Engineer: A phenylalanine sits among arginines and a lysine on one helix of our target, a HAD family hydrolase from Desulfurococcaceae.

The target sequence: MPARVKGVIFDLDGTLVDSVDLHVSTWVEAGRVFGVEVDPKKVRGFVGMSAEDIAKTLVKDEGLALRLARFKRKLYLSRVNEVKLYSEVPEVLSRLKFECKVSVGVASSTNVETIEAVLNAVGIRNYVDVVVGSDIVGKGKPDPETFVLAIKKLNLTFSEAVVVGDTEYDVLPAKEIGSIAVLVCRGTCKNTRVAPDYVVYDLRELFNIIEC

The starting minibinder, 63 residues long: MIDLRFKSPFSFIDFVKDKSEKSNLSPEERQELGVQAFDVMEAENPSLEQFEKVVKILQKYLS

Modelled complex:
């Protein structure tokens, strides 16, 4: 009896939206402008971390890293209309919100402006009760602060929340705070150093976990 | 080329991205480009001087 679940906190990129390729390409483009070599395979593995933390892996100078990260974010925003939903997302969010009466949050390693732009561009903003981005926390994923703040804003306990993401950057902090950790596999299941509580291949499977 | 056609930050970003891909700038020149382009993007009301700094870097190696 999972009547205790009162909220679901979703990661954005790779979970709700099929956007990892766009993040990788905008990193490469930003790197080109700044004269910074960006290995797309390595950056793909870092998607899920904040842009600032990713940039710090690319350049030693912190001031330059922050400029690179912000430039990359603006490139991504300029192409936000290329972002697409995974096909089941509107159905799942509608059911969570209106049938299950479960609160919905988005906690992402990108900033609030980008999250809002993406949610509006793909037409799902109205399902989302709270948004937490990297710019309103002190530490980004895999630090739990983004999820902690989202859960707090929903007025929930950690055990009342399900955290859904596609990488260890979501699973690790969810397990750390004692929320239910769900790994969604989009094509393949990414490795996680700590086992998620559940693995799903389609977000409709959340209804095997959450009793409406 | 001082470009008053930059009617939005996104037009400017695309210009910088596209021109830098076609240029033979050194890594140091690209760092300067990135810094100057960033200053334009973050300004609420970028000045003509700020745009000119970016264009000057790009024009030196395009023409």
């Amino acid at each position: 009896m999972p009547a205790r679940v009162k909220g679901v906190i979703f990661d954005l990129d790779g979970t709700l939206v099929d956007s990892v390729d766009l993040h990788v390409s905008t990193w490469v483009e930003a790197g080109r402008v700044f004269g910074v070599e960006v290995d797309p395979k390595k950056v793909r593995g870092f998607v899920g971390m904040s842009a600032e933390d990713i940039a710090k892996t690319l350049v030693k100078d912190e001031g330059l890293a922050l400029r690179l990260a912000r430039f990359k974010r603006k490139l991504y925003l300029s192409r936000v209309n290329e972002v697409k939903l995974y096909s089941e997302v509107p159905e799942v969010l509608s059911r969570l919100k209106f049938e299950c009466k479960v609160s919905v949050g988005v906690a992402s390693s990108t900033n609030v402006e980008t999250i809002e732009a993406v949610l509006n561009a793909v037409g799902i903003r109205n399902y989302v009760d709270v948004v937490v981005g990297s710019d309103i926390v002190g530490k980004g994923k895999p630090d739990p602060e983004t999820f902690v703040l989202a859960i707090k804003k929903l007025n929930l306990t950690f055990s009342e929340a399900v955290v859904v993401g596609d990488t260890e950057y979501d699973v690790l902090p969810a397990k750390e705070i004692g929320s239910i950790a769900v790994l969604v596999c989009r094509g393949t299941c990414k490795n996680t150093r700590v086992a998620p509580d559940y693995v799903v291949y389609d977000l409709r499977e959340l209804f095997n976990i959450i009793e409406c | 080329m001082i470009d008053l056609r930059f009617k939005s930050p996104f037009s400017f970003i695309d210009f910088v991205k596209d021109k830098s891909e076609k240029s033979n700038l050194s890594p140091e020149e690209r760092q300067e480009l990135g810094v100057q382009a960033f200053d334009v993007m973050e300004a609420e009301n970028p000045s003509l001087e700020q745009f000119e700094k970016v264009v000057k870097i790009l024009q030196k190696y395009l023409s």

Analyst: That phenylalanine is the target's F71, which the binder's M41 rests against. All structures and binding outcomes here are computed, not measured.

Engineer: Real talk, is Q to S at position 31 of the binder bad news for binding?

Analyst: Yes, predicted binding suffers. Q31, on the binder's second helix, lies against target L64, and serine is probably too short to reach it. The variant has no reliable modelled placement, so we keep the starting design.

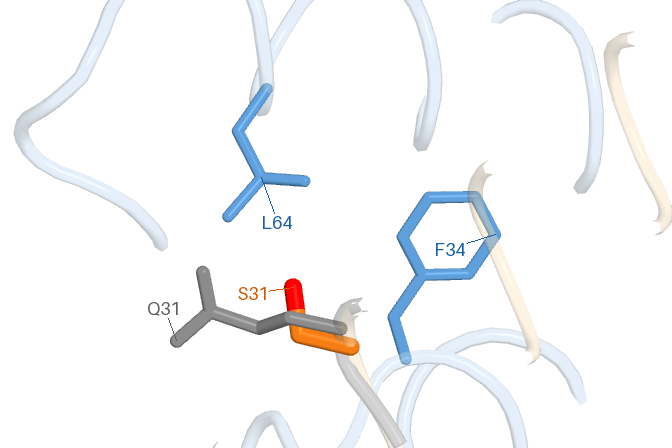
Q to S at position 31 near target F34 and L64, with the old side chain gray, the new one orange and target residues blue. Throughout, dashed lines are the polar contacts of just the one model drawn; some don't hold up in repeat predictions, and the text doesn't count them.

Engineer: Can you tell me whether E to D at position 42 improves or worsens binding?

Analyst: It worsens predicted binding. Binder E42, also on the second helix, forms a salt bridge with target R70. Aspartate keeps the charge but is one carbon shorter, and the complex becomes uncertain, suggesting that reach matters. We drop it.

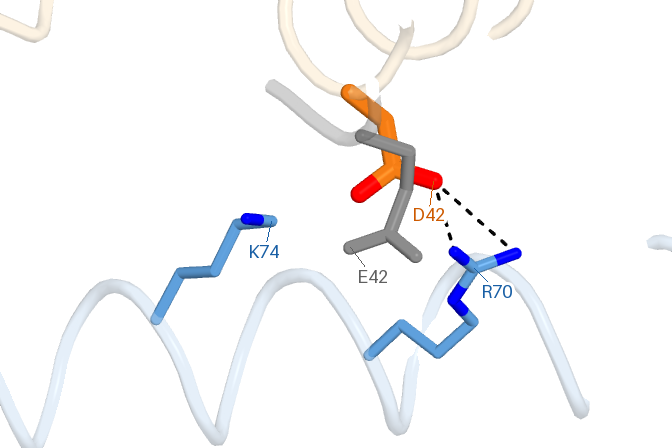
E to D at position 42, with target R70 and K74.

Engineer: Would K to Q at position 56 bind any differently from the best design so far?

Analyst: Essentially no differently, as modelled. Neither residue makes lasting contact with the target from this third-helix position. Lysine stays.

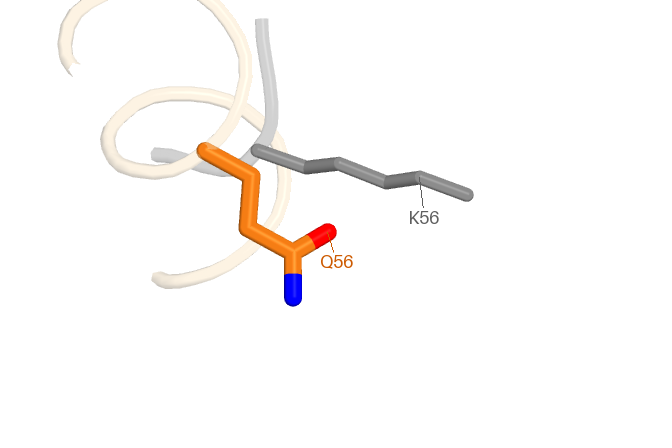
K to Q at position 56, with no target residue close enough to draw.

Engineer: True or false: combining Q to S at position 31 with E to D at position 42 would boost affinity.

Analyst: False; predicted affinity goes down. As with each substitution alone, the binder cannot be placed with confidence. Shortening the side chains that reached target L64 and R70 brings no rescue, so both are dropped.

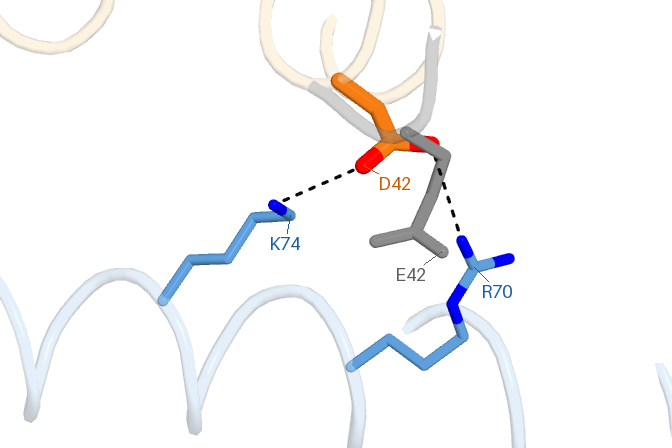
E to D at position 42 in the double variant, with target R70 and K74.

Engineer: Does M to L at position 41 leave binding intact?

Analyst: Yes, predicted binding is essentially untouched. Methionine, on the second helix, meets target F71 and K74, while leucine meets only F71. Hydrophobic contact with the ring may be enough here. With no gain, methionine stays.

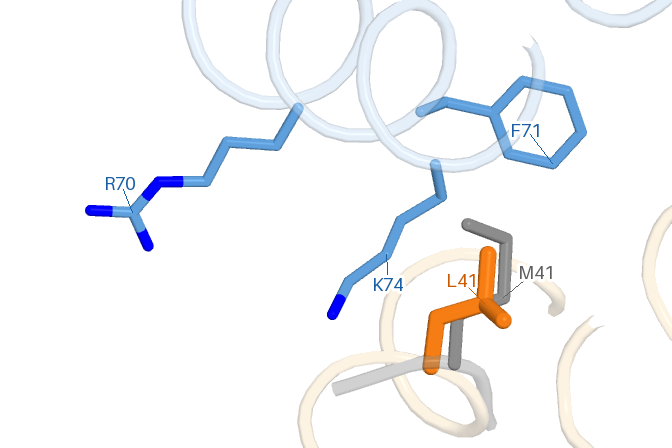
M to L at position 41, with target R70, F71 and K74.

Engineer: Are P to K at position 27 and Q to L at position 59 together bad news?

Analyst: No, good news: predicted binding rises sharply, making this the best design so far. On the second helix, P27 grazes target F34, and lysine grazes F34 and G35. Position 59, on the third helix, has no stable target contact either way. These contacts don't explain the gain, and neither substitution can be credited alone.

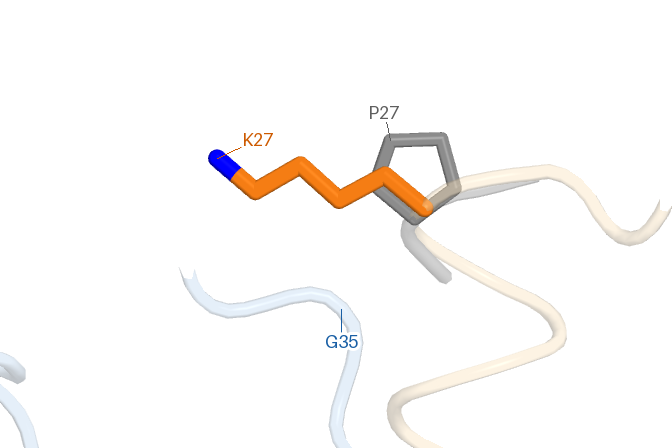
P to K at position 27, with target G35.

Engineer: Does R to L at position 5 improve or worsen binding?

Analyst: It improves predicted binding, and we carry it forward. Neither side chain holds on to the target from this binder loop, so the contacts offer no explanation.

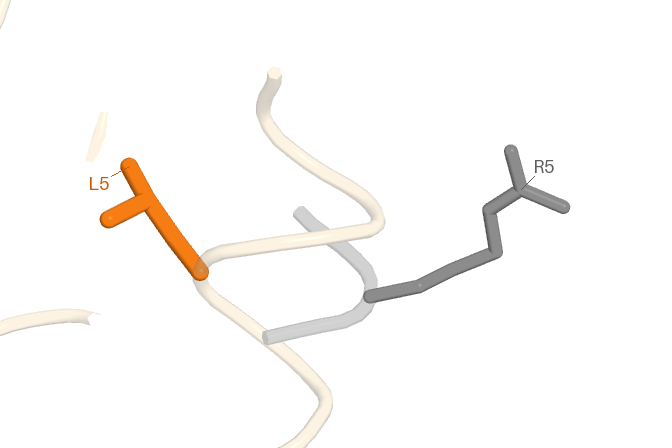
R to L at position 5, the old binder overlaid on the new pose, with no target residue close enough to draw.

Engineer: Would I to L at position 13, with V to H at position 35, bind any differently?

Analyst: Yes, more strongly in the prediction, and we keep both. On the first helix, L13 retains isoleucine's contacts with target F71 and K74 but loses L75. On the second, V35 only brushed target F34, L64 and R67, whereas histidine hydrogen-bonds to R67.

Binder D39 also gains a salt bridge with R67, and binder A37 meets F71. Meanwhile, binder Q31 leaves L64, and binder K17 approaches the like-charged target R79. The polar pairing around R67 may outweigh those costs, but this step doesn't separate the substitutions.

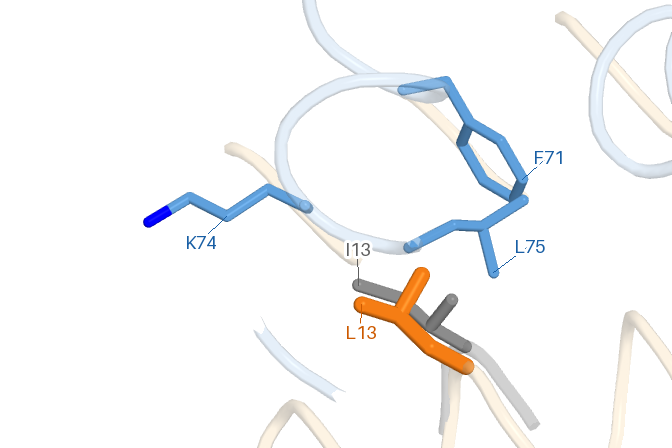
I to L at position 13, with target F71, K74 and L75.

Engineer: True or false: F to M at position 10 would boost affinity.

Analyst: False; predicted affinity falls. F10, on the first helix, covers target L77 and S78, while methionine keeps only S78. Binder L13 picks up target L75, but that apparently cannot replace the broad ring against L77. Phenylalanine stays.

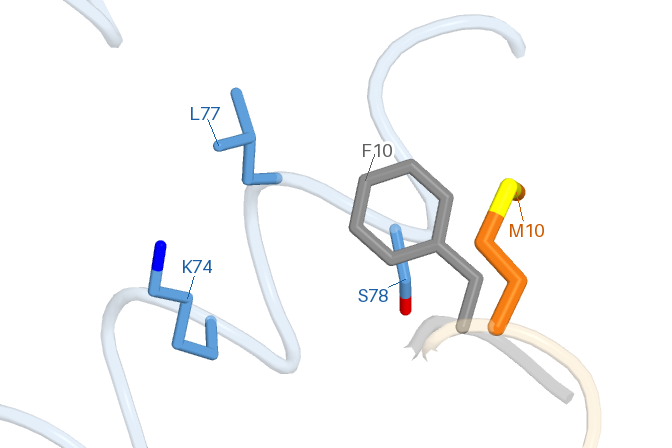
F to M at position 10, with target K74, L77 and S78.

Engineer: Does H to Y at position 35 leave binding intact?

Analyst: No, it impairs predicted binding. Tyrosine leans on target R67 without histidine's hydrogen bond, and binder D39 loses its salt bridge there. Binder R30 also loses packing against target R32, though binder L13 gains target L75. R67 seems to prefer polar pairing over simple contact, so histidine stays.

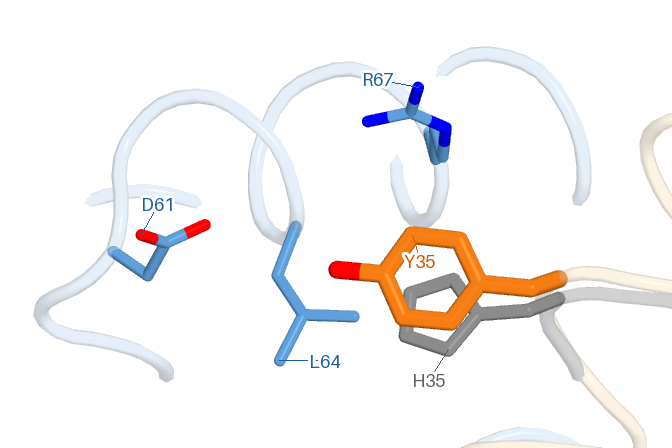
H to Y at position 35, with target D61, L64 and R67.

Engineer: Real talk, is I to K at position 57 bad news?

Analyst: Yes, predicted binding suffers badly. I57, on the third helix, has no persistent target contact, yet lysine leaves the complex uncertain. Perhaps the charge disrupts the binder's own hydrophobic core. We keep isoleucine.

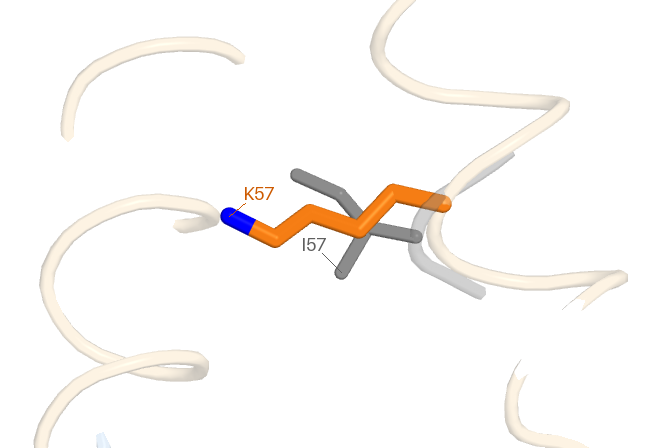
I to K at position 57, with no target residue close enough to draw.

Engineer: Can you tell me whether R to Y at position 30, with E to D at position 42, improves or worsens binding?

Analyst: It greatly worsens predicted binding, so both are dropped. Binder R30, on the second helix, hydrogen-bonds to the backbone of target R32 and lies against R32 and G35. Binder E42 pairs with target R70. The variant has no dependable placement, and since aspartate already hurt alone, tyrosine's share is unclear.

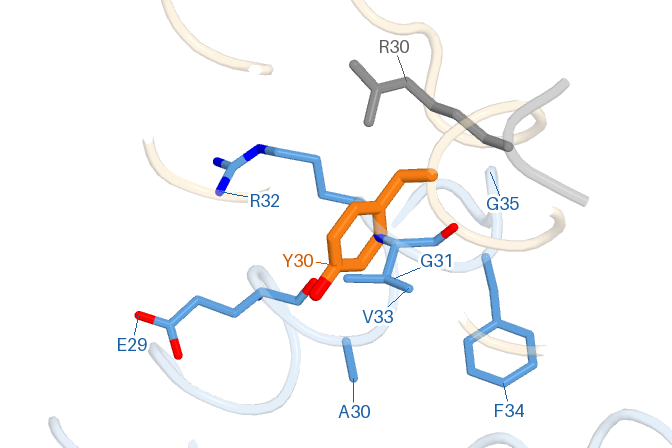
R to Y at position 30, the variant overlaid on the earlier pose, with target E29 through G35.

Engineer: Would M to F at position 41 bind any differently from the best design so far?

Analyst: Yes, far more weakly in the prediction. Methionine now spans target R70, F71 and K74, while phenylalanine touches only F71. The binder shifts: its F38 gains F71, but its F10, L13 and V16 lose target L77, K74 and V33, respectively. Leucine was tolerated earlier, so the rigid ring's bulk is the likely problem. Methionine stays.

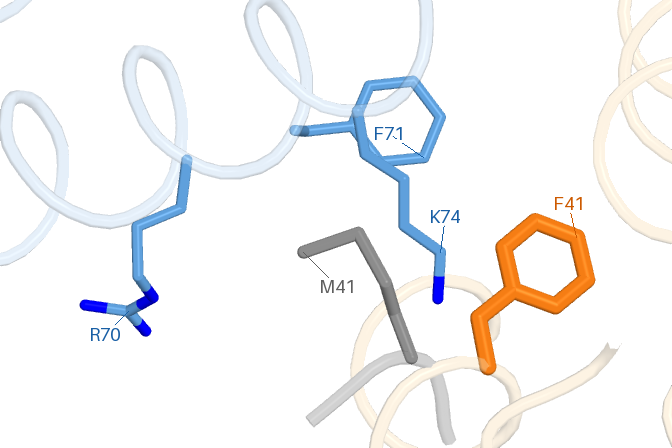
M to F at position 41, with target R70, F71 and K74.

Engineer: True or false: S to E at position 20 would boost affinity.

Analyst: False; predicted affinity drops steeply. S20, on the first helix, sits against target V33, a contact glutamate loses as the binder moves. Binder H35 gains target F34 and a backbone hydrogen bond with R67, and binder F38 gains F71. However, binder F10 leaves target L77 and S78, and binder L13 leaves F71. A larger, charged side chain probably fits poorly beside valine, so serine stays.

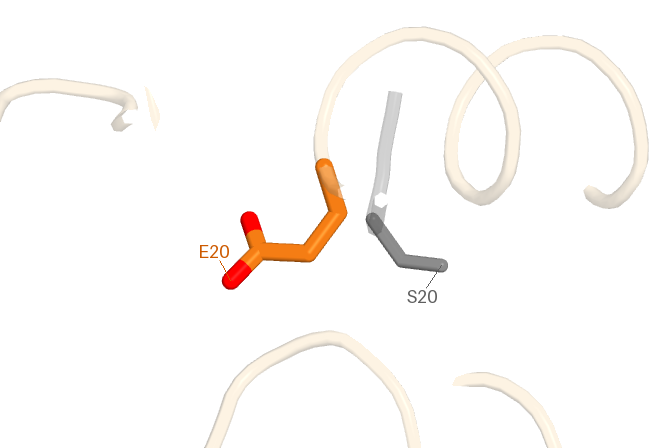
S to E at position 20, the old binder overlaid on the new pose, with no target residue close enough to draw.

Engineer: Do R to Y at position 30 and H to V at position 35 together leave binding intact?

Analyst: No, they severely impair predicted binding, and we keep neither. They replace the side chains that hydrogen-bond to target R32's backbone and to R67, and no convincing complex emerges. Losing both anchors could explain that, though their shares are unknown.

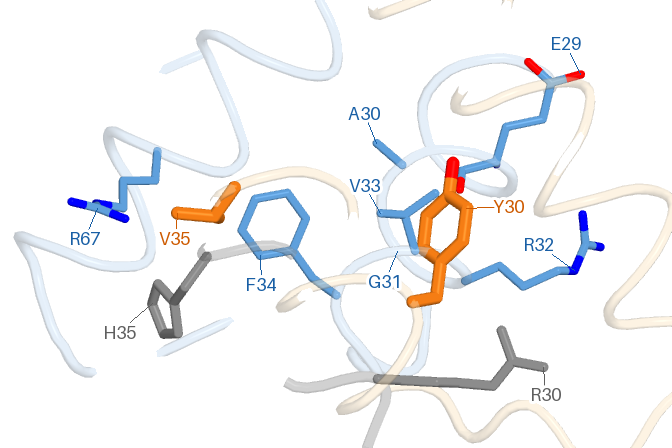
R to Y at position 30 and H to V at position 35, overlaid on the earlier pose, with target residues including R32 and R67.

Engineer: Are E to D at position 21 and G to I at position 34 together bad news?

Analyst: Yes, predicted binding suffers heavily, with no trustworthy placement. E21, on the binder's first helix, rests on target R32, while G34, on its second, skims target V33 and F34. Aspartate may fall short, isoleucine may crowd the interface, or both. Neither is kept.

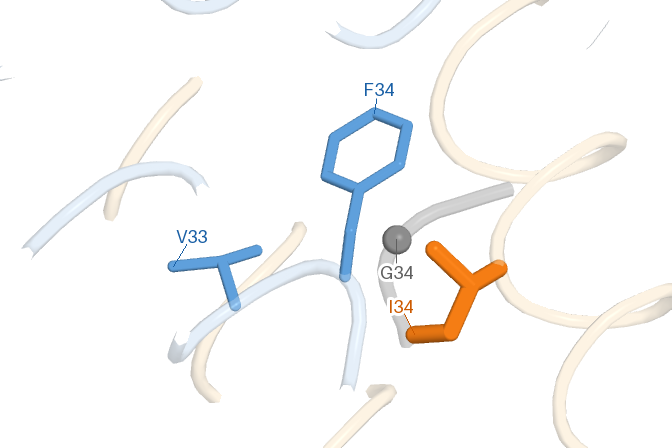
G to I at position 34, with target V33 and F34.

Engineer: Does L to A at position 33 improve or worsen binding?

Analyst: It makes predicted binding much worse, and the binder's position becomes uncertain. Its L33, on the second helix, nestles against target V33. Alanine probably leaves a gap there and may loosen the binder's own packing. Leucine stays.

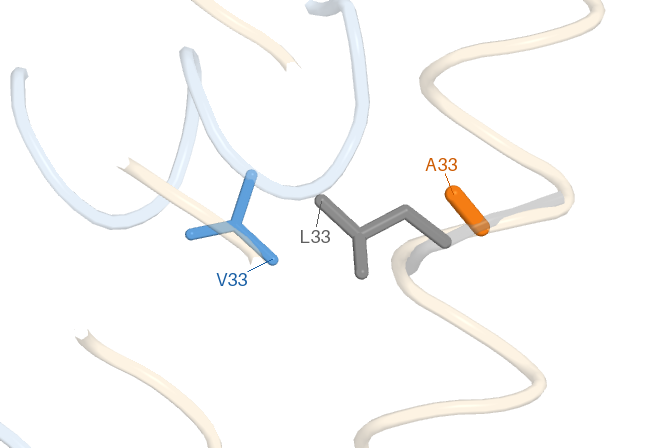
L to A at position 33, with target V33.

Engineer: Which design is best overall?

Analyst: The one combining R to L at position 5, I to L at 13, P to K at 27, V to H at 35 and Q to L at 59. Its predicted binding is far better than the start's, with a confidently modelled interface.

The final sequence: MIDLLFKSPFSFLDFVKDKSEKSNLSKEERQELGHQAFDVMEAENPSLEQFEKVVKILLKYLS

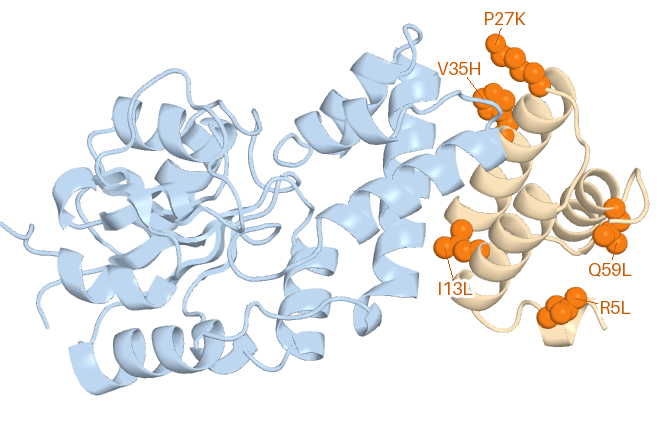
The whole final complex, target pale blue and binder pale orange, with side chains that differ from the start as orange spheres.

Engineer: What does this target want from a binder?

Analyst: The predictions favor hydrophobic packing supported by polar anchors. Target F71 is covered by binder L13, A37 and M41, and target L77 suits an aromatic ring at binder position 10. Around target V33, they favor binder V16, a full-sized leucine at 33 and a small serine at 20.

For the target's arginines, they favor binder H35 and D39 pairing with R67, F38 lying along R67 and R70, and a glutamate at 42 long enough to reach R70. Binder R30 holds target R32's backbone, though it was never changed alone.

They disfavor shortening binder side chains 31, 33 or 42, methionine at 10, tyrosine at 35, phenylalanine at 41, glutamate at 20 and lysine at 57. Positions with little or no target contact deserve attention too, since the largest predicted gain came from changing such a pair.